Designing a minibinder against a putative pre-16S rRNA nuclease from Acidocella

How does a small helical protein cover a surface that is oily in some places and charged in others? This site on a putative pre-16S rRNA nuclease from Acidocella poses that problem. Nonpolar side chains favor burial, while charged ones need water or a suitable partner, and a binder has to accommodate both within a few helical turns.

The target sequence: MPLYNLADFSAQLAPGARLLGLDPGSKRIGVALSDVNRQIASPCTTLVRAKMKQNAAEIAAIAAKEGVGGLIIGLPLDGEQKLGPRAQAARDWAHGISAATGLPVAMVDESYTTAETHERLIEAGVSRARRDEIIDKLAAQAILQKALDALRA

The starting binder, 93 residues long: DEDEEEEEIKKELRLIFRAAKYYIRKAKQEYKQAKKKGDDDDDVDEEFRERVIMLIIAYLNHAEYYLKKHGASKEDIEDFAYDFIKKLKEELQ

Predicted structure:
């Protein structure tokens, strides 16, 4: 199954289907979920990064429970908007997830998480371990929201 | 037209703020239900606090990105952030 640009991706979606945002890291996968009107992304959960079969099954289970019809996956570009080894690994993972889940996938660059987020969590007194998990969910939410904003334009 | 652009910005900021309120209220309802069931109060309180912090940051980040994208100054973004956080904290009372 190909990775779609957002225009072609939109055509693959059933009416009312939610979207799931995914930020695949080395240790964890951040997960975010859209509303049924695909206007607003909400941070959802994290998954432990495991082999493709296991993570795809977990994602498919969430998708079935929440009425998800498509996946948005983060594309880590360098500061010059170029595909590096991390970006290629993310594209390979996205292909695998799409094949294993049967869900259409589009990728968006992950560009607007900030150092300010980390500082705000420290100021609020969130422990280091908790900050990492929250940051993963926030990154997934930002990835999904970027796609939702573009689809609504 | 700059007036139409400003109106669209205000509409989007209102959407973001209403979403933040909705999810904070939902978190508060779930917190109250957990407390009624007699779940471990220390873990439940901490999870609620952290979830609210996460939600405020999520929607603040979204609003700040949108403001920056449309040319807001750093100072205007900081003023917005202060008011945004203040108003959402009032939802907890």
């Amino acid at each position: 199954m190909p990775l779609y640009n957002l225009a072609d991706f939109s055509a693959q979606l059933a009416p009312g289907a939610r979207l799931l945002g995914l930020d695949p890291g080395s240790k964890r996968i951040g997960v975010a979920l859209s509303d049924v009107n695909r206007q607003i992304a909400s941070p959802c959960t994290t998954l432990v990064r495991a082999k493709m079969k296991q993570n795809a099954a977990e994602i498919a289970a969430i998708a079935a429970k929440e009425g998800v019809g498509g996946l948005i996956i983060g594309l880590p570009l360098d500061g010059e908007q170029k595909l590096g080894p991390r970006a290629q690994a993310a594209r390979d993972w996205a292909h695998g997830i799409s094949a294993a889940t049967g869900l259409p996938v589009a990728m968006v660059d992950e560009s607007y998480t900030t150092a300010e987020t980390h500082e705000r969590l420290i100021e609020a007194g969130v422990s280091r371990a908790r900050r990492d998990e929250i940051i993963d969910k926030l990154a997934a939410q930002a990835i999904l929201q970027k796609a939702l904003d573009a689809l609504r334009a | 037209d700059e007036d139409e652009e400003e109106e669209e910005i205000k509409k989007e900021l209102r959407l973001i703020f209403r979403a933040a309120k909705y999810y904070i209220r939902k978190a508060k309802q779930e917190y109250k239900q957990a407390k009624k069931k007699g779940d471990d109060d220390d873990d439940v309180d901490e999870e609620f606090r952290e979830r609210v912090i996460m939600l405020i940051i999520a929607y603040l980040n979204h609003a700040e990105y949108y403001l920056k994208k449309h040319g807001a100054s750093k100072e205007d973004i900081e003023d917005f952030a202060y008011d945004f956080i203040k108003k959402l904290k009032e939802e907890l009372q």

All structures and outcomes here come from computational predictions assessed at the interface, and none is measured. Each step mutates the binder and is compared with the reference, the best design so far.

1. What happens when the binder's second helix takes I53L/I57E/Y59T/L60D? The design ranks far worse, and the start remains the reference. Originally, I53 rests on target A124 and V126, I57 on target L121 and L138, Y59 on target I40 and L60 on target R120. The mutant has no reliable pose, so its contacts are unknown. Putting a carboxylate among leucines at 57 is plausibly costly, though any of the mutations could contribute.

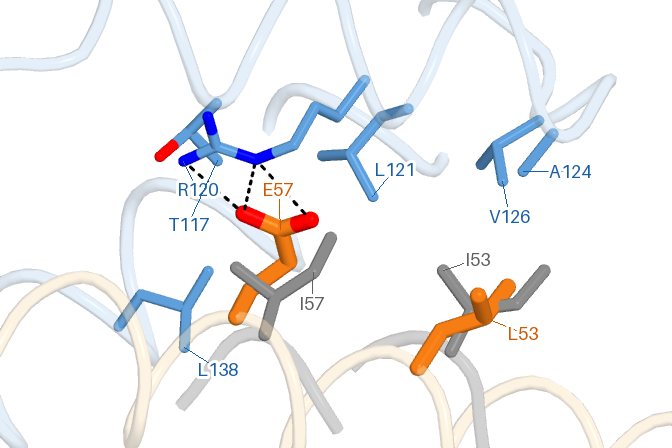
I57E and I53L near target L121, A124, V126 and L138, with old side chains gray, new ones orange and target residues blue. Throughout, dashed lines are the polar contacts of just the one model drawn; the discussion ignores those that don't recur across predictions.

2. How does A58G/H62Y, in the same helix, compare? Predicted affinity is higher, and this becomes the reference. A58 sits against target P43, whereas G58 only grazes target L138 and Q141. Y62 keeps the histidine's contact with target Q145, trading a hydrogen bond to D149 for packing on Y112. Binder I57 also reaches target R120. Glycine may let the helix settle closer, or the larger ring may cover more surface; the pair cannot be separated.

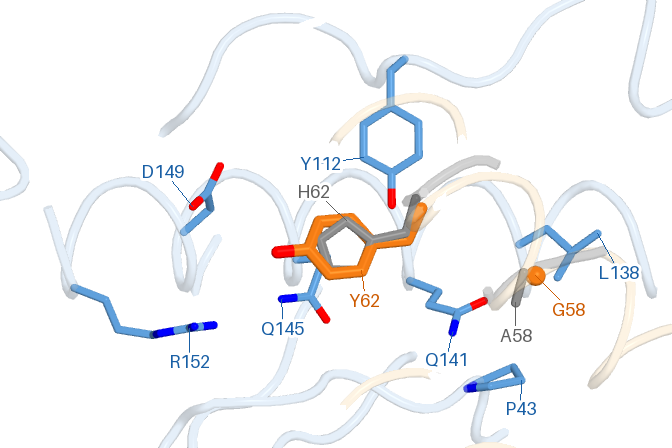
H62Y and A58G beside target P43, Y112, Q141, Q145 and D149.

3. What follows from adding E50D/I53A/Y59H/N61M? The modelled interface improves, and all four are carried into the new reference. D50 retains the salt bridge to target R130, packs against V126 and S127, and hydrogen-bonds to the side chain and backbone of S127. A53 withdraws to light contact with target A124 and V126. H59 hydrogen-bonds to target S42, where tyrosine engaged I40 and the A41 backbone. M61 exchanges a hydrogen bond to target T117 for packing along E116 and R120. Binder D43 and E46 also pair with target R130, although R49, I57 and L60 lose some contact. Shorter side chains at 50 and 53 may let the target's loop approach the acidic residues.

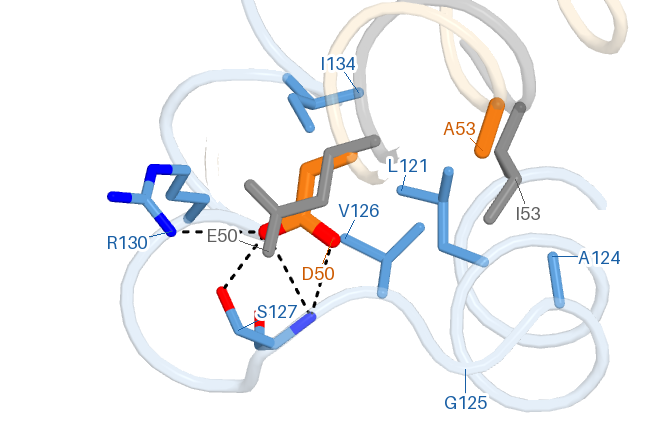
E50D and I53A beside target A124, V126, S127 and R130.

4. Where does Y23F/A53G leave the design? It ranks worse and is set aside. F23, in the first helix, adds target L33 and D35 to the tyrosine's contact with S42. G53 has no lasting contact, and binder D43 and E46 let go of target R130. Losing alanine's methyl group may loosen the second helix, but the missing hydroxyl at 23 could also matter.

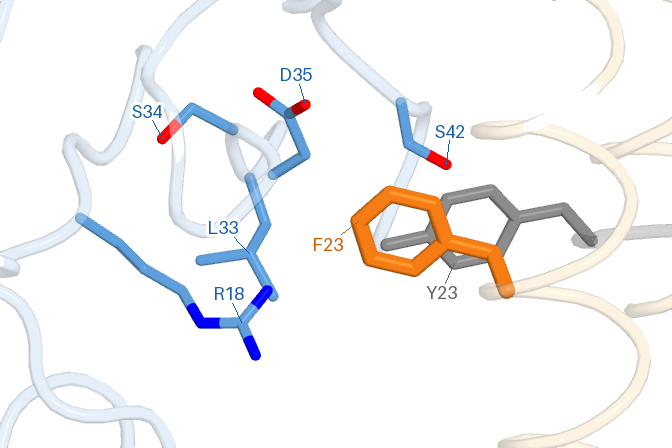
Y23F among target R18, L33, D35 and S42.

5. What about E47N/D50E/M54R/L60M? Predicted affinity is much lower, so the reference stands. M54 nestles among target P43, I134, K137 and L138; R54 loses I134 and L138 and brings positive charge close to K137. E50 pairs with that lysine, abandoning target S127 and R130, while N47 and M60 make no stable contact. A likely reading is that both nonpolar packing and the hold on the loop suffer.

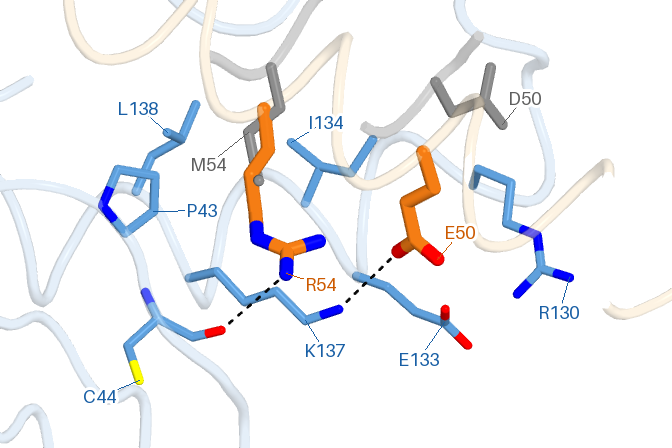
M54R and D50E near target P43, R130, I134, K137 and L138.

6. Does E47D/I77V make a difference? The ranking is about the same, and the reference is kept. D47 forms a salt bridge with target R130, against which E47 packs. Position 77, in the third helix, stays off the interface. With other acids already around that arginine, another pairing may add little.

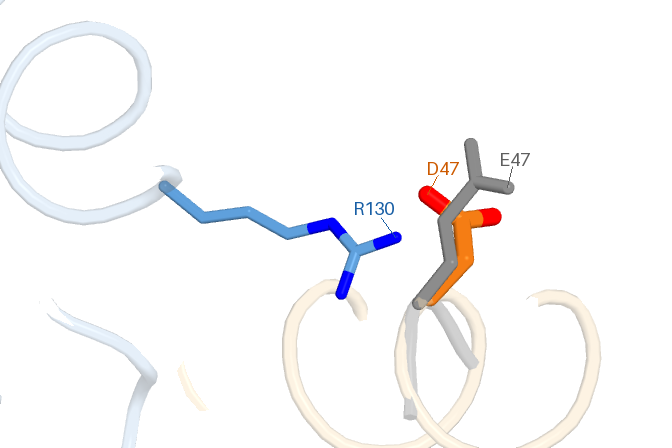
E47D beside target R130.

7. How does the design respond to L15S/E64Q? Predicted affinity is essentially unchanged, and neither mutation is kept. L15 lies on target Q39 and I40; S15 still touches I40 and hydrogen-bonds to Q39. Q64 replaces a salt bridge to target R120 with a hydrogen bond and removes a like charge near E116. Gains and losses may cancel.

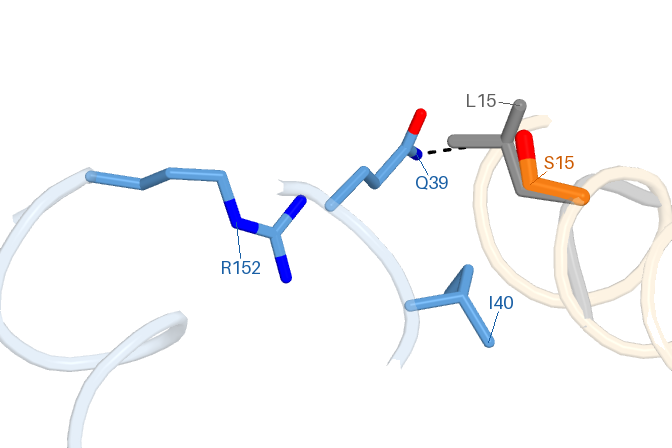
L15S near target Q39, I40 and R152.

8. What does I57W/Y62N do? The modelled interface deteriorates sharply, and the reference holds. W57 adds target A124 to the isoleucine's contacts with R120 and L121. In the reference, Y62 spans target Q145 and D149 and hydrogen-bonds to D149; N62 engages only Q145. Binder D43, E46 and E47 also lose contacts at target S127 and R130. The bulky indole may displace the helix, while asparagine seems too short to replace the ring.

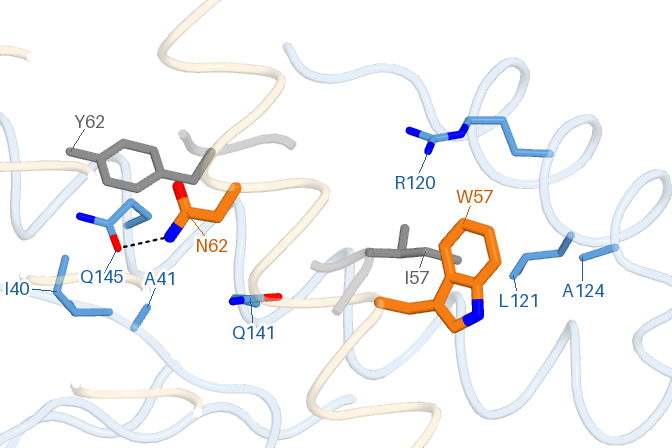
Y62N and I57W near target R120, L121, A124 and Q145.

9. How does L15K/K26R/L60F/E64I fare? It ranks far worse and is dropped. K15 keeps the packing on target Q39 and I40 but approaches the like charge of R152. R26 gains a salt bridge to target E66, at the price of lying near K65. F60 loses leucine's faint contact with target R120, and I64 gives up the salt bridge to it. Repulsion and the lost polar partner are both plausible causes.

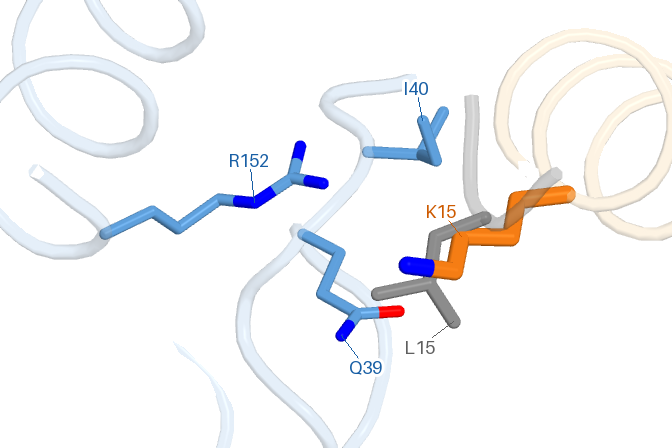
L15K near target Q39, I40 and R152.

10. What comes of D3E/E47D? The modelled interface is about as good as before, leaving the reference in place. Position 3, at the start of the first helix, is clear of the target with either acid. D47 again turns packing on target R130 into a salt bridge, without evident benefit.

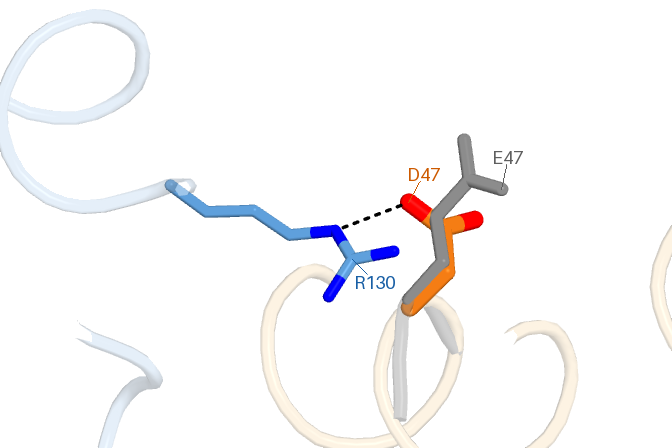
E47D next to target R130.

11. Does E12Q/F17Y/I24V/E46Q shift the ranking? It stays roughly level, and the reference is retained. Q12 sheds both the salt bridge to target R152 and the repulsion from D149. Q46 leaves target S127 and R130 for a hydrogen bond to the G125 backbone. Positions 17 and 24 make no lasting target contact. Neither salt bridge appears essential.

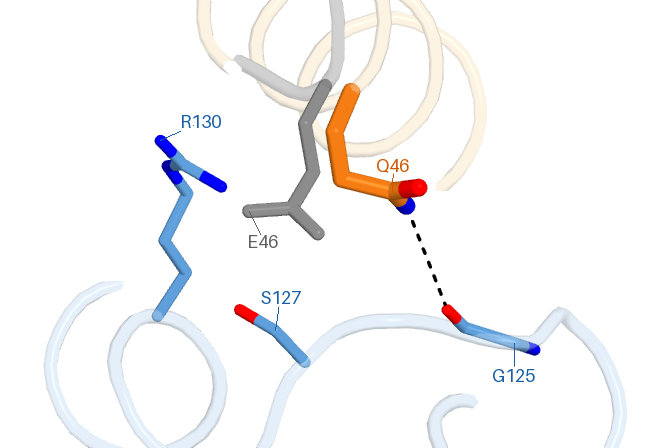
E46Q beside target G125, S127 and R130.

12. What is the effect of M54N/I57W? Predicted affinity is lower, so the pair is discarded. N54 keeps only target K137 from the methionine's pocket. W57 extends beyond target R120 and L121 to A124, V126 and I134, while binder D43 and E46 lose R130. The tryptophan's broader contact apparently fails to offset a poorly filled pocket, or itself disturbs the fit.

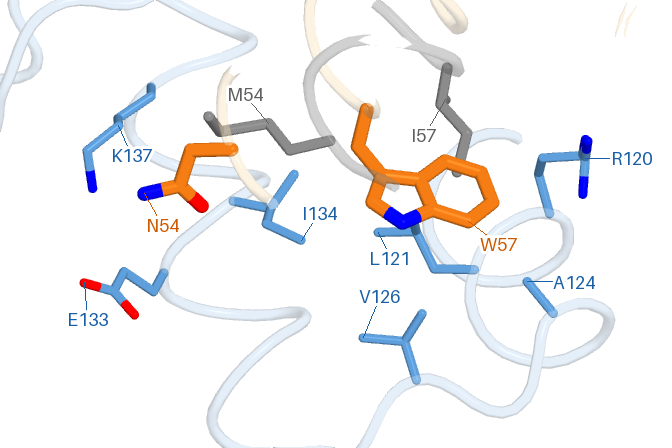
I57W and M54N among target R120, L121, V126, I134 and K137.

13. And I16V/G58R? This ranks far worse, with no change of reference. I16, in the first helix, only brushes target I40, and G58 lies close to target L138 and Q141. No dependable pose emerges for the mutant. Crowding by a long, charged arginine where there was no side chain seems likelier to be responsible than the modest trim at 16.

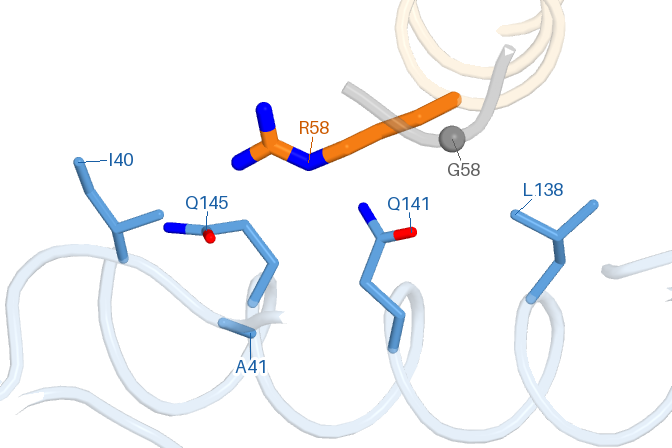
G58R near target I40, L138, Q141 and Q145.

14. What happens with E12R/A19T/D79K/A81S? Predicted affinity hardly moves, and the reference stays. R12 loses the salt bridge to target R152, now packing against it despite their like charges, and hydrogen-bonds to Q39. T19 rests on target I40 as alanine does. Positions 79 and 81, in the third helix, remain off the interface. The new hydrogen bonding may compensate for the charge reversal.

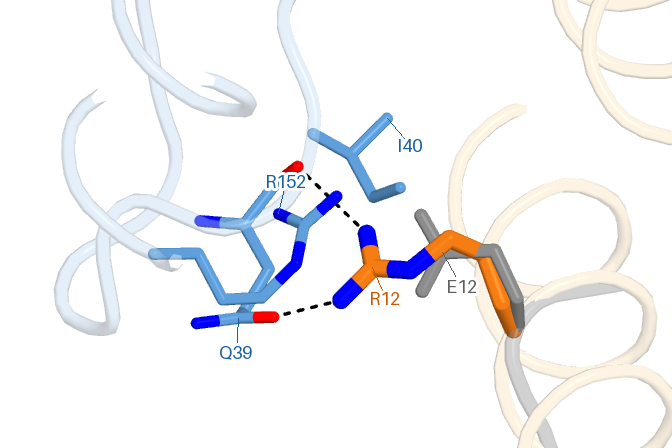
E12R near target Q39, I40 and R152.

15. How does L60V/E64Y compare? The modelled interface deteriorates greatly, and both mutations are left behind. V60 loses the light touch on target R120. Y64 packs on target E116 and R120 but cannot form the salt bridge, and binder D43 and E46 release target R130. Since glutamine is tolerated at 64, lost charge alone is an unlikely explanation. The ring may fit poorly, or valine may weaken the helix; the contacts do not settle it.

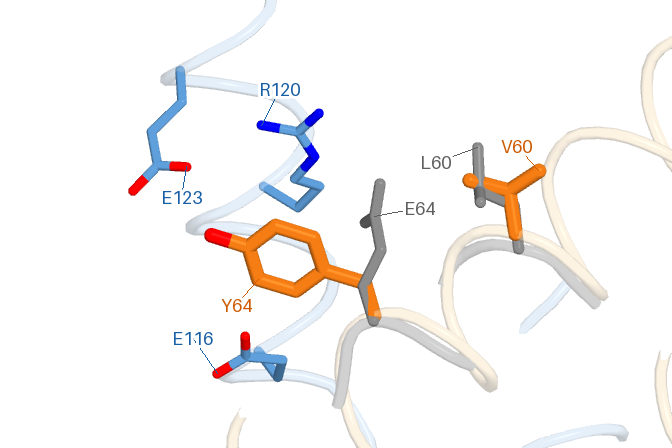
E64Y and L60V near target E116, R120 and E123, with the old binder overlaid on the new pose.

16. Where does Y23V/E46R/D50E/H59S lead? Predicted affinity is far lower, and the reference is unchanged. The mutant cannot be placed with confidence. In the reference, Y23 and H59 meet target S42, while E46 and D50 engage target S127 and R130. Shrinking both rings, lengthening the acid at 50 and setting an arginine opposite R130 plausibly weakens both patches.

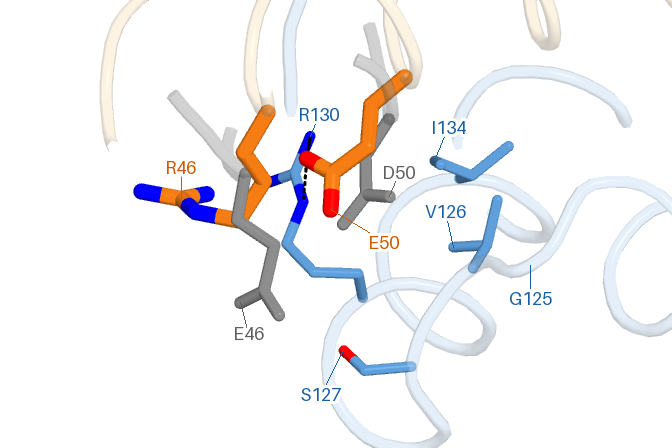
D50E and E46R near target V126, S127 and R130.

17. What does E12R/E47D yield? It ranks about level with the reference and is not adopted. R12 again swaps its position's salt bridge to target R152 for packing and hydrogen bonds to Q39, while D47 adds a salt bridge to the packing on target R130. Both positions seem to accept alternatives.

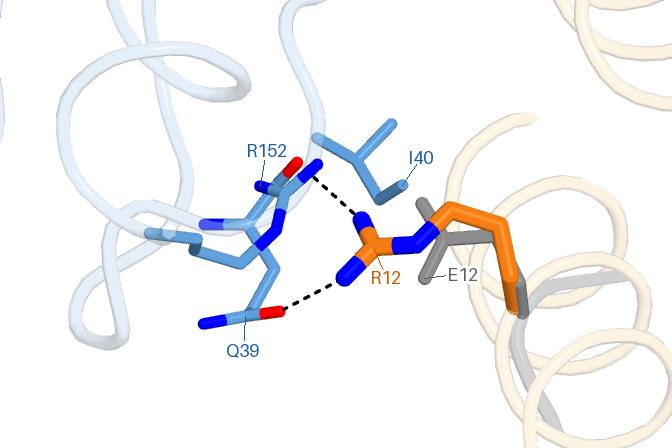
E12R beside target Q39, I40 and R152.

The best design overall comes from step 3 and carries E50D/I53A/A58G/Y59H/N61M/H62Y. It ranks better than the start, and its interface is confidently predicted.

Its sequence: DEDEEEEEIKKELRLIFRAAKYYIRKAKQEYKQAKKKGDDDDDVDEEFRDRVAMLIIGHLMYAEYYLKKHGASKEDIEDFAYDFIKKLKEELQ

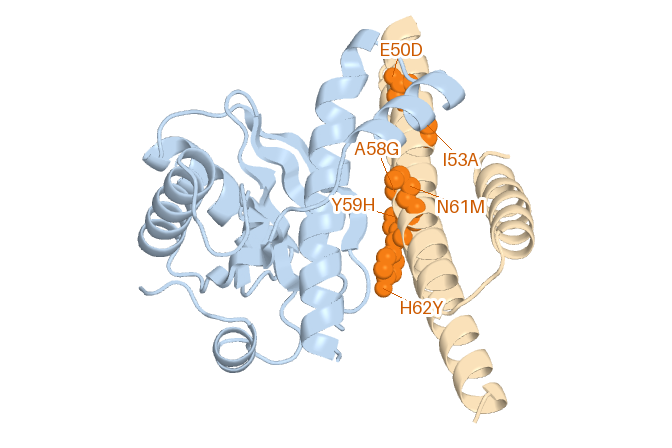
The whole final complex, with the target pale blue, the binder pale orange and side chains that differ from the start as orange spheres.

What does this target want? The predictions favor an interface carried by the binder's second helix, though mutations made in groups leave individual credit uncertain. They favor a short acid at 50 for target S127 and R130, supported by neighboring acids, and flexible or moderately sized nonpolar residues: M54 in the pocket by target I134 and L138, I57 against L121, and M61 along E116 and R120. Alanine at 53 and glycine at 58 appear to suit close approach. H59 offers a hydrogen bond to target S42, Y62 a polar ring for Q145 and D149, and glutamate or glutamine at 64 a partner for R120.

The predictions disfavor designs with polar or charged residues at 54, tryptophan or an acid at 57, arginine at 58, or added positive charge facing target R130. Every design replacing L60 also ranks far worse, though always alongside other mutations. Position 12 and the tested third-helix positions are forgiving, and extra contacts alone do not ensure higher predicted affinity.